# Mutating a minibinder against a bacterial PIN domain-containing protein

The target was a bacterial PIN domain-containing protein.

Target sequence: MSCFLDTHITIWLYEKRLDLLSEKAKQYIEKNDLFISPVVKLEIEYLFEIKKIKDNSETICNFLEKTIDLKIEKSSFPEIIKISLNEKWTRDPFDRIIVAHSKLKDYTLISKDKKINKNYFRTLY

Starting binder sequence: SVVERILNPNATDEQRFEIAKEYLERKKKEGEKPSLLIPLQVVDYFPPKDQEFIKKRVRELRQ

A model of the two together, with the target as the first chain:
Amino acid sequence: MSCFLDTHITIWLYEKRLDLLSEKAKQYIEKNDLFISPVVKLEIEYLFEIKKIKDNSETICNFLEKTIDLKIEKSSFPEIIKISLNEKWTRDPFDRIIVAHSKLKDYTLISKDKKINKNYFRTLY
Amino acid sequence: SVVERILNPNATDEQRFEIAKEYLERKKKEGEKPSLLIPLQVVDYFPPKDQEFIKKRVRELRQ
Repeated sequence: MSCFLDTHITIWLYEKRLDLLSEKAKQYIEKNDLFISPVVKLEIEYLFEIKKIKDNSETICNFLEKTIDLKIEKSSFPEIIKISLNEKWTRDPFDRIIVAHSKLKDYTLISKDKKINKNYFRTLY
Repeated sequence: SVVERILNPNATDEQRFEIAKEYLERKKKEGEKPSLLIPLQVVDYFPPKDQEFIKKRVRELRQ
């Protein structure tokens, strides 16, 4: 089976902060093929540019591809955006697109975010 | 645990590699997939050539 990671989960895996993940989230990561939306890579680069994290998106994504086989999911962007227009429970465009992409694929999304958990029933933490 | 044995500061590169091979062989015998999260935690303790071998072996056993 396959699952998506949100931006925080992806960064925590890179930083080896497994203590921030629940046992259920860790078990799901172990059992599934791992994907991120391309907008997760964009959000990582943004966080690097504003100095919230120390490494850029290329470094982080390449490390995780090499170590845990993380892949960037390649669905049609216009289809993802069409779904994202309905995600009105947040003003955060990254979260709208990440959830919309997860809905398009019908994949579980691993996320600690409380708004995401409330608004996407396949969210796990 | 495998992580604690590999992270032992007194372990040599050869000892770490043997610990990793032992773990992977045990998972093969048990018919279980090796963990993705163990390599994530310990990869920096291996020289690059050992990293490549372990990565390839983990992928094979997880297929």

All structures and effects on binding described here were predicted computationally rather than measured.

## Trial 1: D44F

D44F, in the binder's third helix, was computed to be unfavorable relative to the starting design. D44 had formed a salt bridge with target K16. Phenylalanine has no charge to pair with that lysine, which may explain why the variant could not be placed reliably on the target.

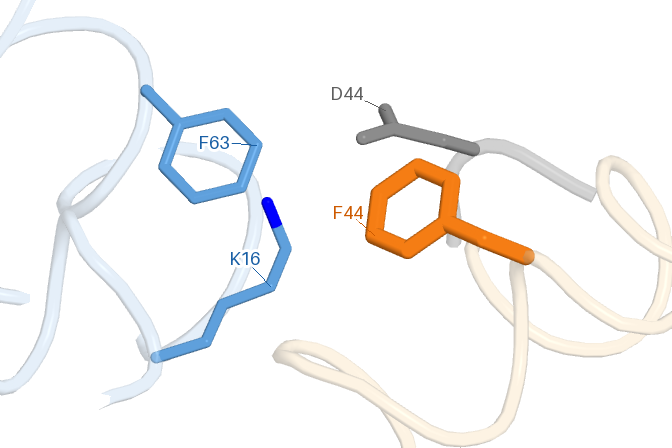
D44F, with the old side chain in gray, the new one in orange, and target K16 and F63 in blue. The close-ups each come from a single predicted structure, whose polar contacts are dashed; some don't hold up in repeat predictions, and the text doesn't count them.

## Trial 2: L36N

The L36N variant was predicted to bind more weakly. In helix 3, L36 had rested against target I68 and made a backbone hydrogen bond to target E30. No dependable binding mode emerged with asparagine, whose polar amide is probably a poor partner for a hydrophobic isoleucine.

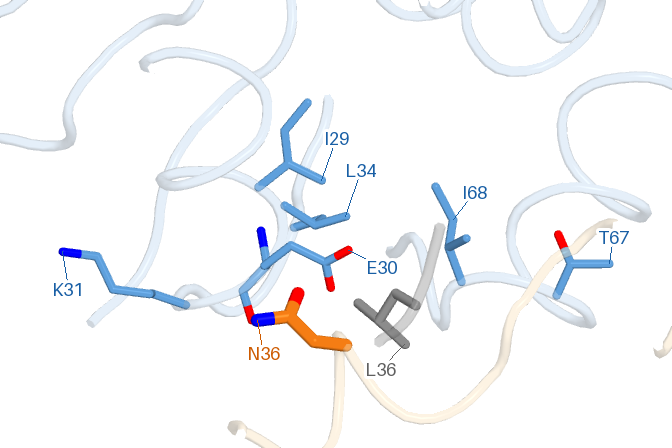
L36N, laid onto the earlier design's pose, with target I29, E30, L34 and I68.

## Trial 3: L40F

Placing a ring in helix 3 with L40F was computed to be unfavorable. L40 had sat against a hydrophobic patch formed by target L13, F63 and I68. Phenylalanine is also hydrophobic, so its bulk or flat shape was the likelier problem, although the modelled complex was too uncertain to show this.

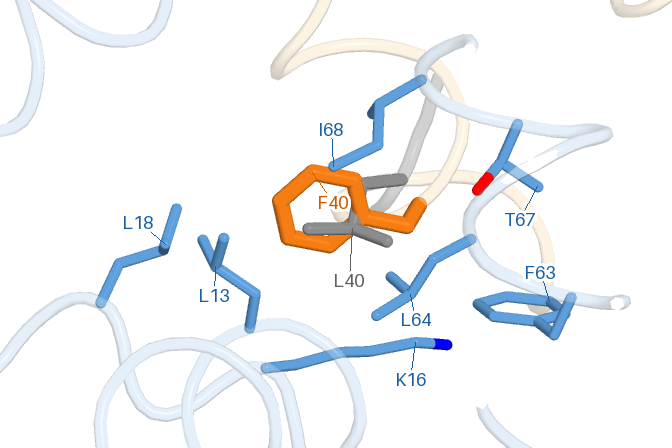
L40F among target residues including L13, F63 and I68.

## Trial 4: V43S

V43S left predicted binding about the same and was not kept. V43, in helix 3, had contacted target F63 and T67, whereas serine only grazed T67. Binder L37 also lost its backbone hydrogen bond to target E30. The tolerance of these losses suggests that the valine contributed little.

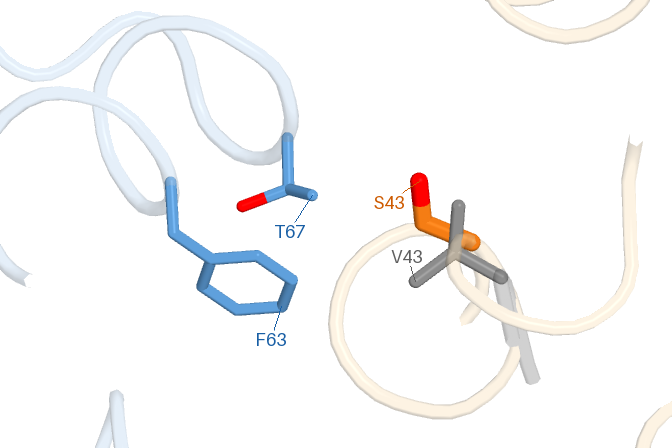
V43S beside target F63 and T67.

## Trial 5: L37I

With L37I, the binder was predicted to bind more weakly. L37, in helix 3, had lain against target L18, K26 and E30, with a backbone hydrogen bond to E30. Isoleucine is the same size but branches closer to the backbone. The variant's placement was uncertain, but the result hints that shape mattered here as well as hydrophobicity.

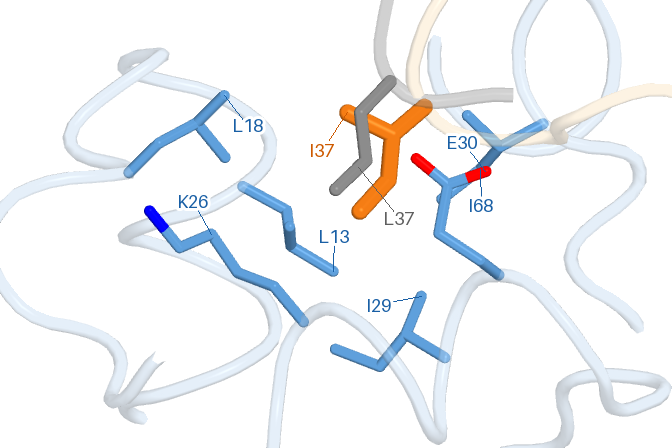
L37I with target residues including L18, K26 and E30.

## Trial 6: D44W

D44W was computed to be unfavorable. Like phenylalanine, tryptophan removed the carboxylate that had paired with target K16 and gave no trustworthy model of the complex. A larger aromatic surface apparently could not replace the salt bridge.

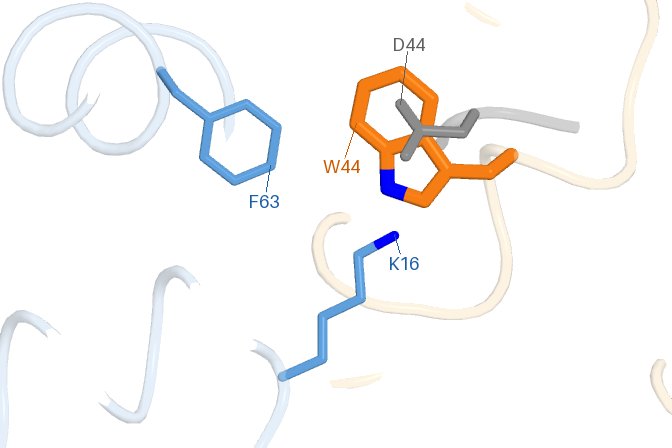
D44W beside target K16 and F63.

## Trial 7: L40Y

The design carrying L40Y was predicted to bind more weakly. Tyrosine put a ring and a polar hydroxyl where leucine had met target L13, F63 and I68. Its own contacts could not be established, but the outcome reinforced the idea that this patch accommodated aromatic side chains poorly.

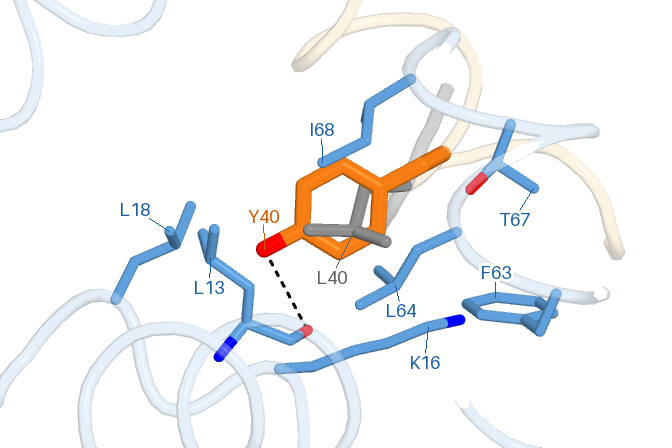
L40Y with target residues including L13, K16, F63 and I68.

## Trial 8: L40A

Shortening the same side chain with L40A was computed to be unfavorable. The variant had no well-defined position on the target. Alanine's lone methyl group probably offered too little surface to cover target L13, F63 and I68.

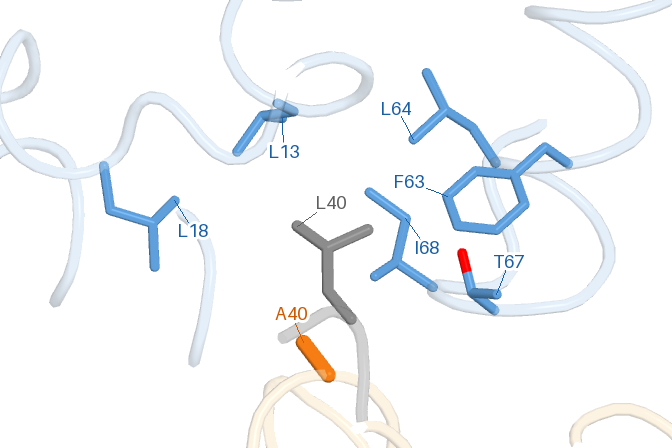
L40A, superimposed on the earlier design's pose, with target L13, F63 and I68.

## Trial 9: L40M

L40M was computed to be roughly neutral, and leucine was retained. Methionine kept the contacts with target L13, F63 and I68 and also reached target T67. Its flexible, nonpolar chain seemed able to adapt to the patch, but the added contact brought no evident benefit.

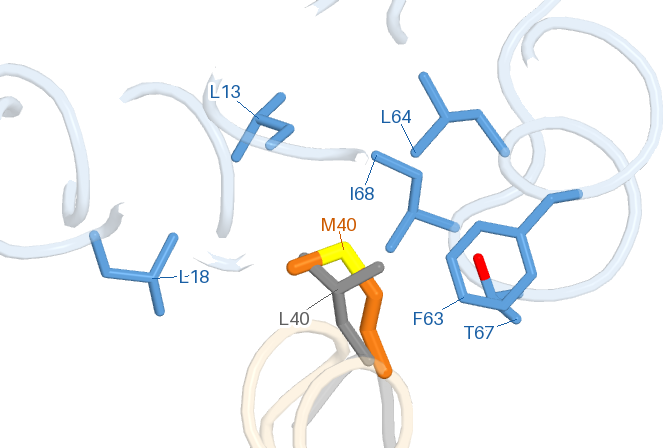
L40M with target residues including L13, F63, T67 and I68.

## Trial 10: R62K

R62K, in binder helix 4, was computed to be unfavorable, leaving the starting sequence as the best design so far. R62 had hydrogen-bonded to the backbone of target E30, and the lysine variant could not be positioned with confidence. Because the positive charge was preserved, arginine's longer reach or its guanidinium group may have been what mattered.

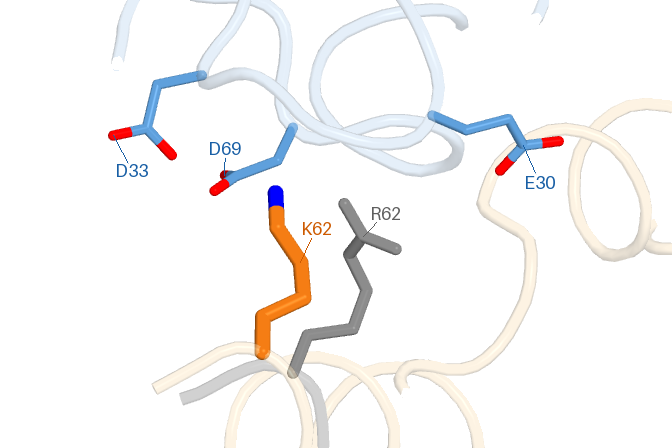
R62K near target E30, D33 and D69.

## Trial 11: K55Q

The K55Q variant was predicted to bind far more tightly and became the best design so far. In helix 4, K55 had leaned against target K66. Glutamine kept that contact and added a hydrogen bond to target T67. Elsewhere, binder L40 gained contact with T67, and binder R59 gained a hydrogen bond to the backbone of target E65. The neutral amide plausibly helped both by hydrogen bonding and by relieving repulsion between neighboring lysines.

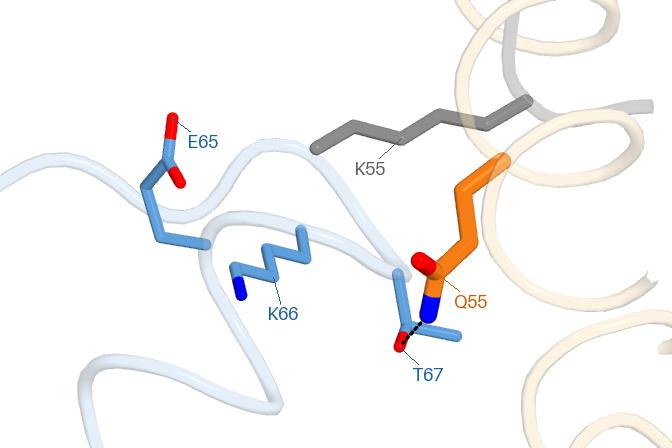
K55Q alongside target E65, K66 and T67.

## Trial 12: R59N

Added to the K55Q design, R59N was computed to be strongly unfavorable. From helix 4, R59 had made a hydrogen bond to the backbone of target E65 and a salt bridge with target D69. Asparagine is uncharged and probably too short to span those sites, and no reliable bound arrangement was found.

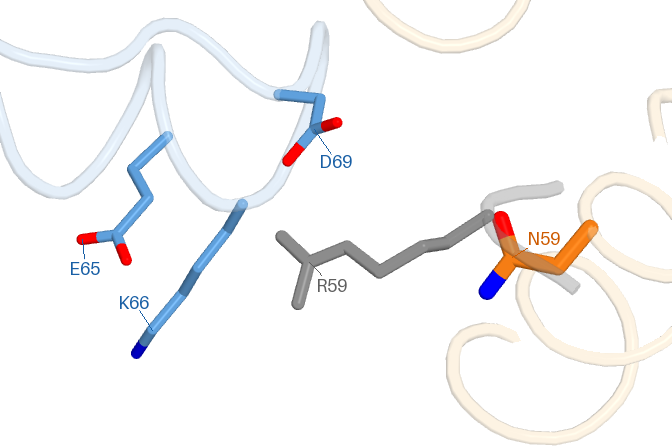
R59N near target E65, K66 and D69.

## Trial 13: A11I

A11I made no appreciable difference to predicted binding and was not carried forward. Position 11 lay in a binder loop, where neither alanine nor isoleucine touched the target consistently. The extra hydrophobic surface presumably had no partner there.

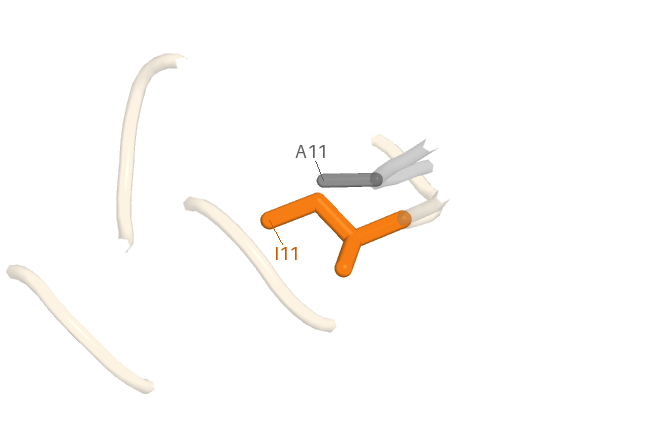
A11I, with no target residue close enough to be drawn.

## Trial 14: R59Y

With R59Y, the binder was predicted to bind far more weakly than the best design so far. Tyrosine made no lasting contact in place of arginine's links to target E65 and D69. Target T67 also lost its contact with binder L40 and its hydrogen bond with binder Q55. Together with R59N, this suggested that the acidic site called for a long, positively charged side chain.

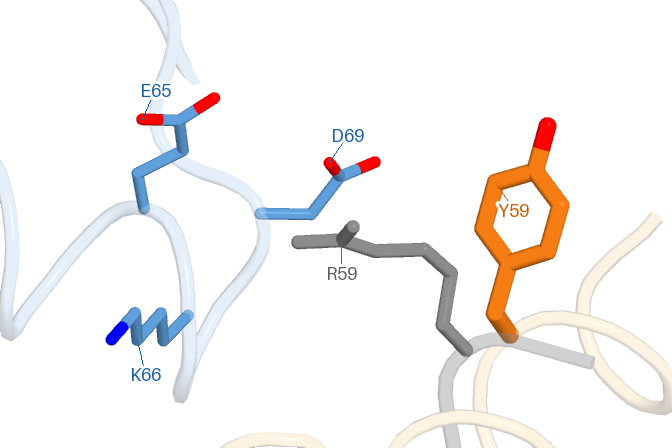
R59Y near target E65, K66 and D69.

## Trial 15: L40H

L40H was computed to be highly unfavorable. In the K55Q design, L40 had nestled against target L13, F63, T67 and I68, whereas the histidine variant had no convincing placement. An imidazole ring is both rigid and polar, which likely made it a poor match for this mostly nonpolar surface.

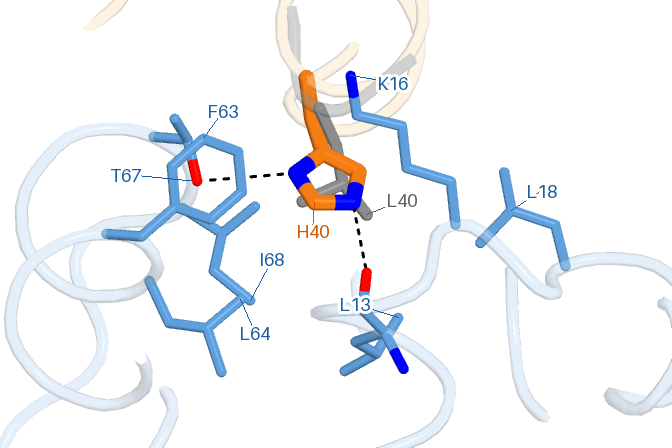
L40H among target residues including L13, F63, T67 and I68.

## Trial 16: P39M

P39M was computed to be favorable, making K55Q+P39M the best design so far. P39, in helix 3, had only brushed target T67, and methionine made no persistent contact with the target. Binder V43 gained contact with T67, while binder L40 lost its contact and binder Q55 its hydrogen bond with that residue. These shifts did not explain the gain. Replacing proline, which constrains the backbone, may have benefited the helix itself.

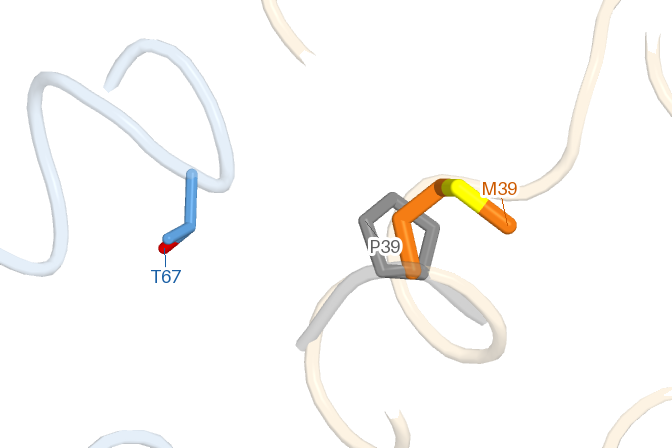
P39M beside target T67.

## Trial 17: L40V

The L40V variant was predicted to bind more tightly than K55Q+P39M, and the mutation was kept. Leucine had pressed against target L13, F63 and I68, while valine only skimmed those residues and target K16 and T67. Binder Q41 gained a backbone hydrogen bond to K16, and binder Q55 regained its hydrogen bond to T67. A somewhat smaller hydrophobic side chain may have let these neighbors settle into place while still covering more of the patch than alanine could.

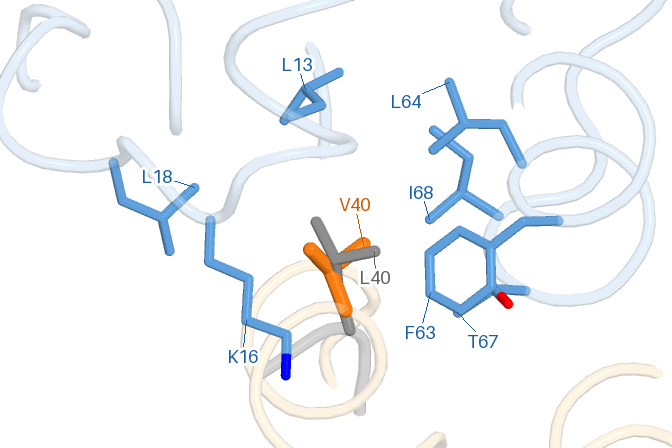
L40V with target residues including L13, K16, F63, T67 and I68.

## Trial 18: Q41D

Against the best design so far, Q41D was computed to be unfavorable and was dropped. Aspartate preserved this helix 3 position's backbone hydrogen bond to target K16 but lost glutamine's contact with target L18. A shorter, charged side chain was probably less suited to lying against a leucine.

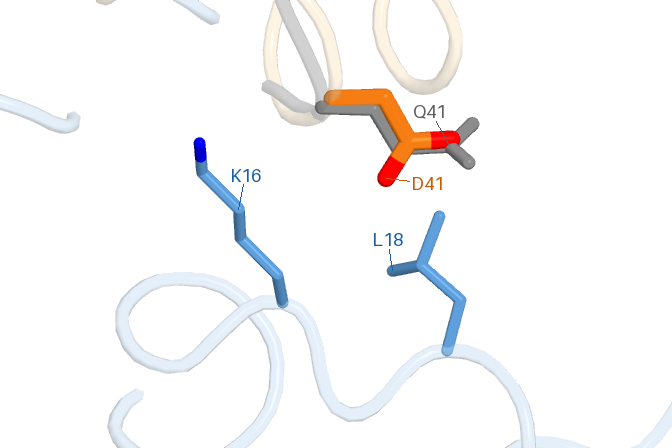
Q41D beside target K16 and L18.

## The resulting design

The best design overall was K55Q+P39M+L40V. It was predicted to bind far more tightly than the starting design, and its interface was modelled with confidence.

Final binder sequence: SVVERILNPNATDEQRFEIAKEYLERKKKEGEKPSLLIMVQVVDYFPPKDQEFIQKRVRELRQ

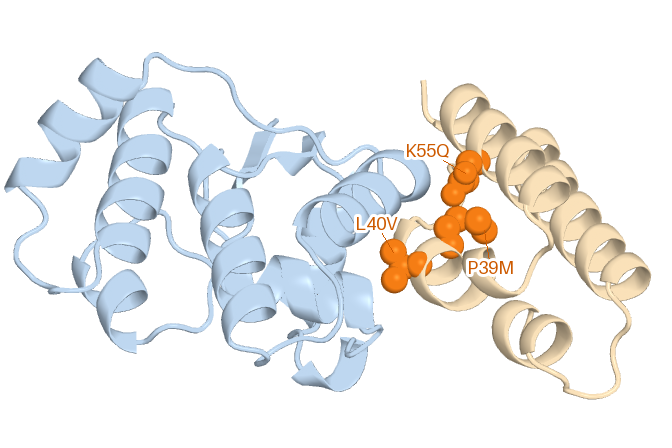
The final complex, with the target in pale blue, the binder in pale orange, and the side chains changed by K55Q+P39M+L40V as orange spheres.

## What this target wants from a binder

Along binder helix 3, the predictions favored nonpolar side chains of particular shapes: L36 against target I68, and L37 against target L18, K26 and E30. Position 40, facing target L13, F63 and I68, did best with a medium-sized, nonaromatic hydrophobic residue. Methionine matched leucine, and valine improved on it, though valine was tried only after K55Q+P39M. Methionine was preferred to proline at position 39, while position 43 tolerated serine.

Around these residues, the predictions favored well-matched polar partners. Binder D44 paired with target K16, Q41 met target K16 and L18, and neutral Q55 lay beside target K66 and T67. Binder R59 reached target E65 and D69, while binder S35 and R62 hydrogen-bonded to target E30.

The predictions argued against rings or alanine at binder position 40, aromatics at 44, asparagine at 36, aspartate at 41, and especially asparagine or tyrosine at 59. Even the conservative L37I and R62K were computed to weaken binding, so similar chemistry was no guarantee of a similar fit.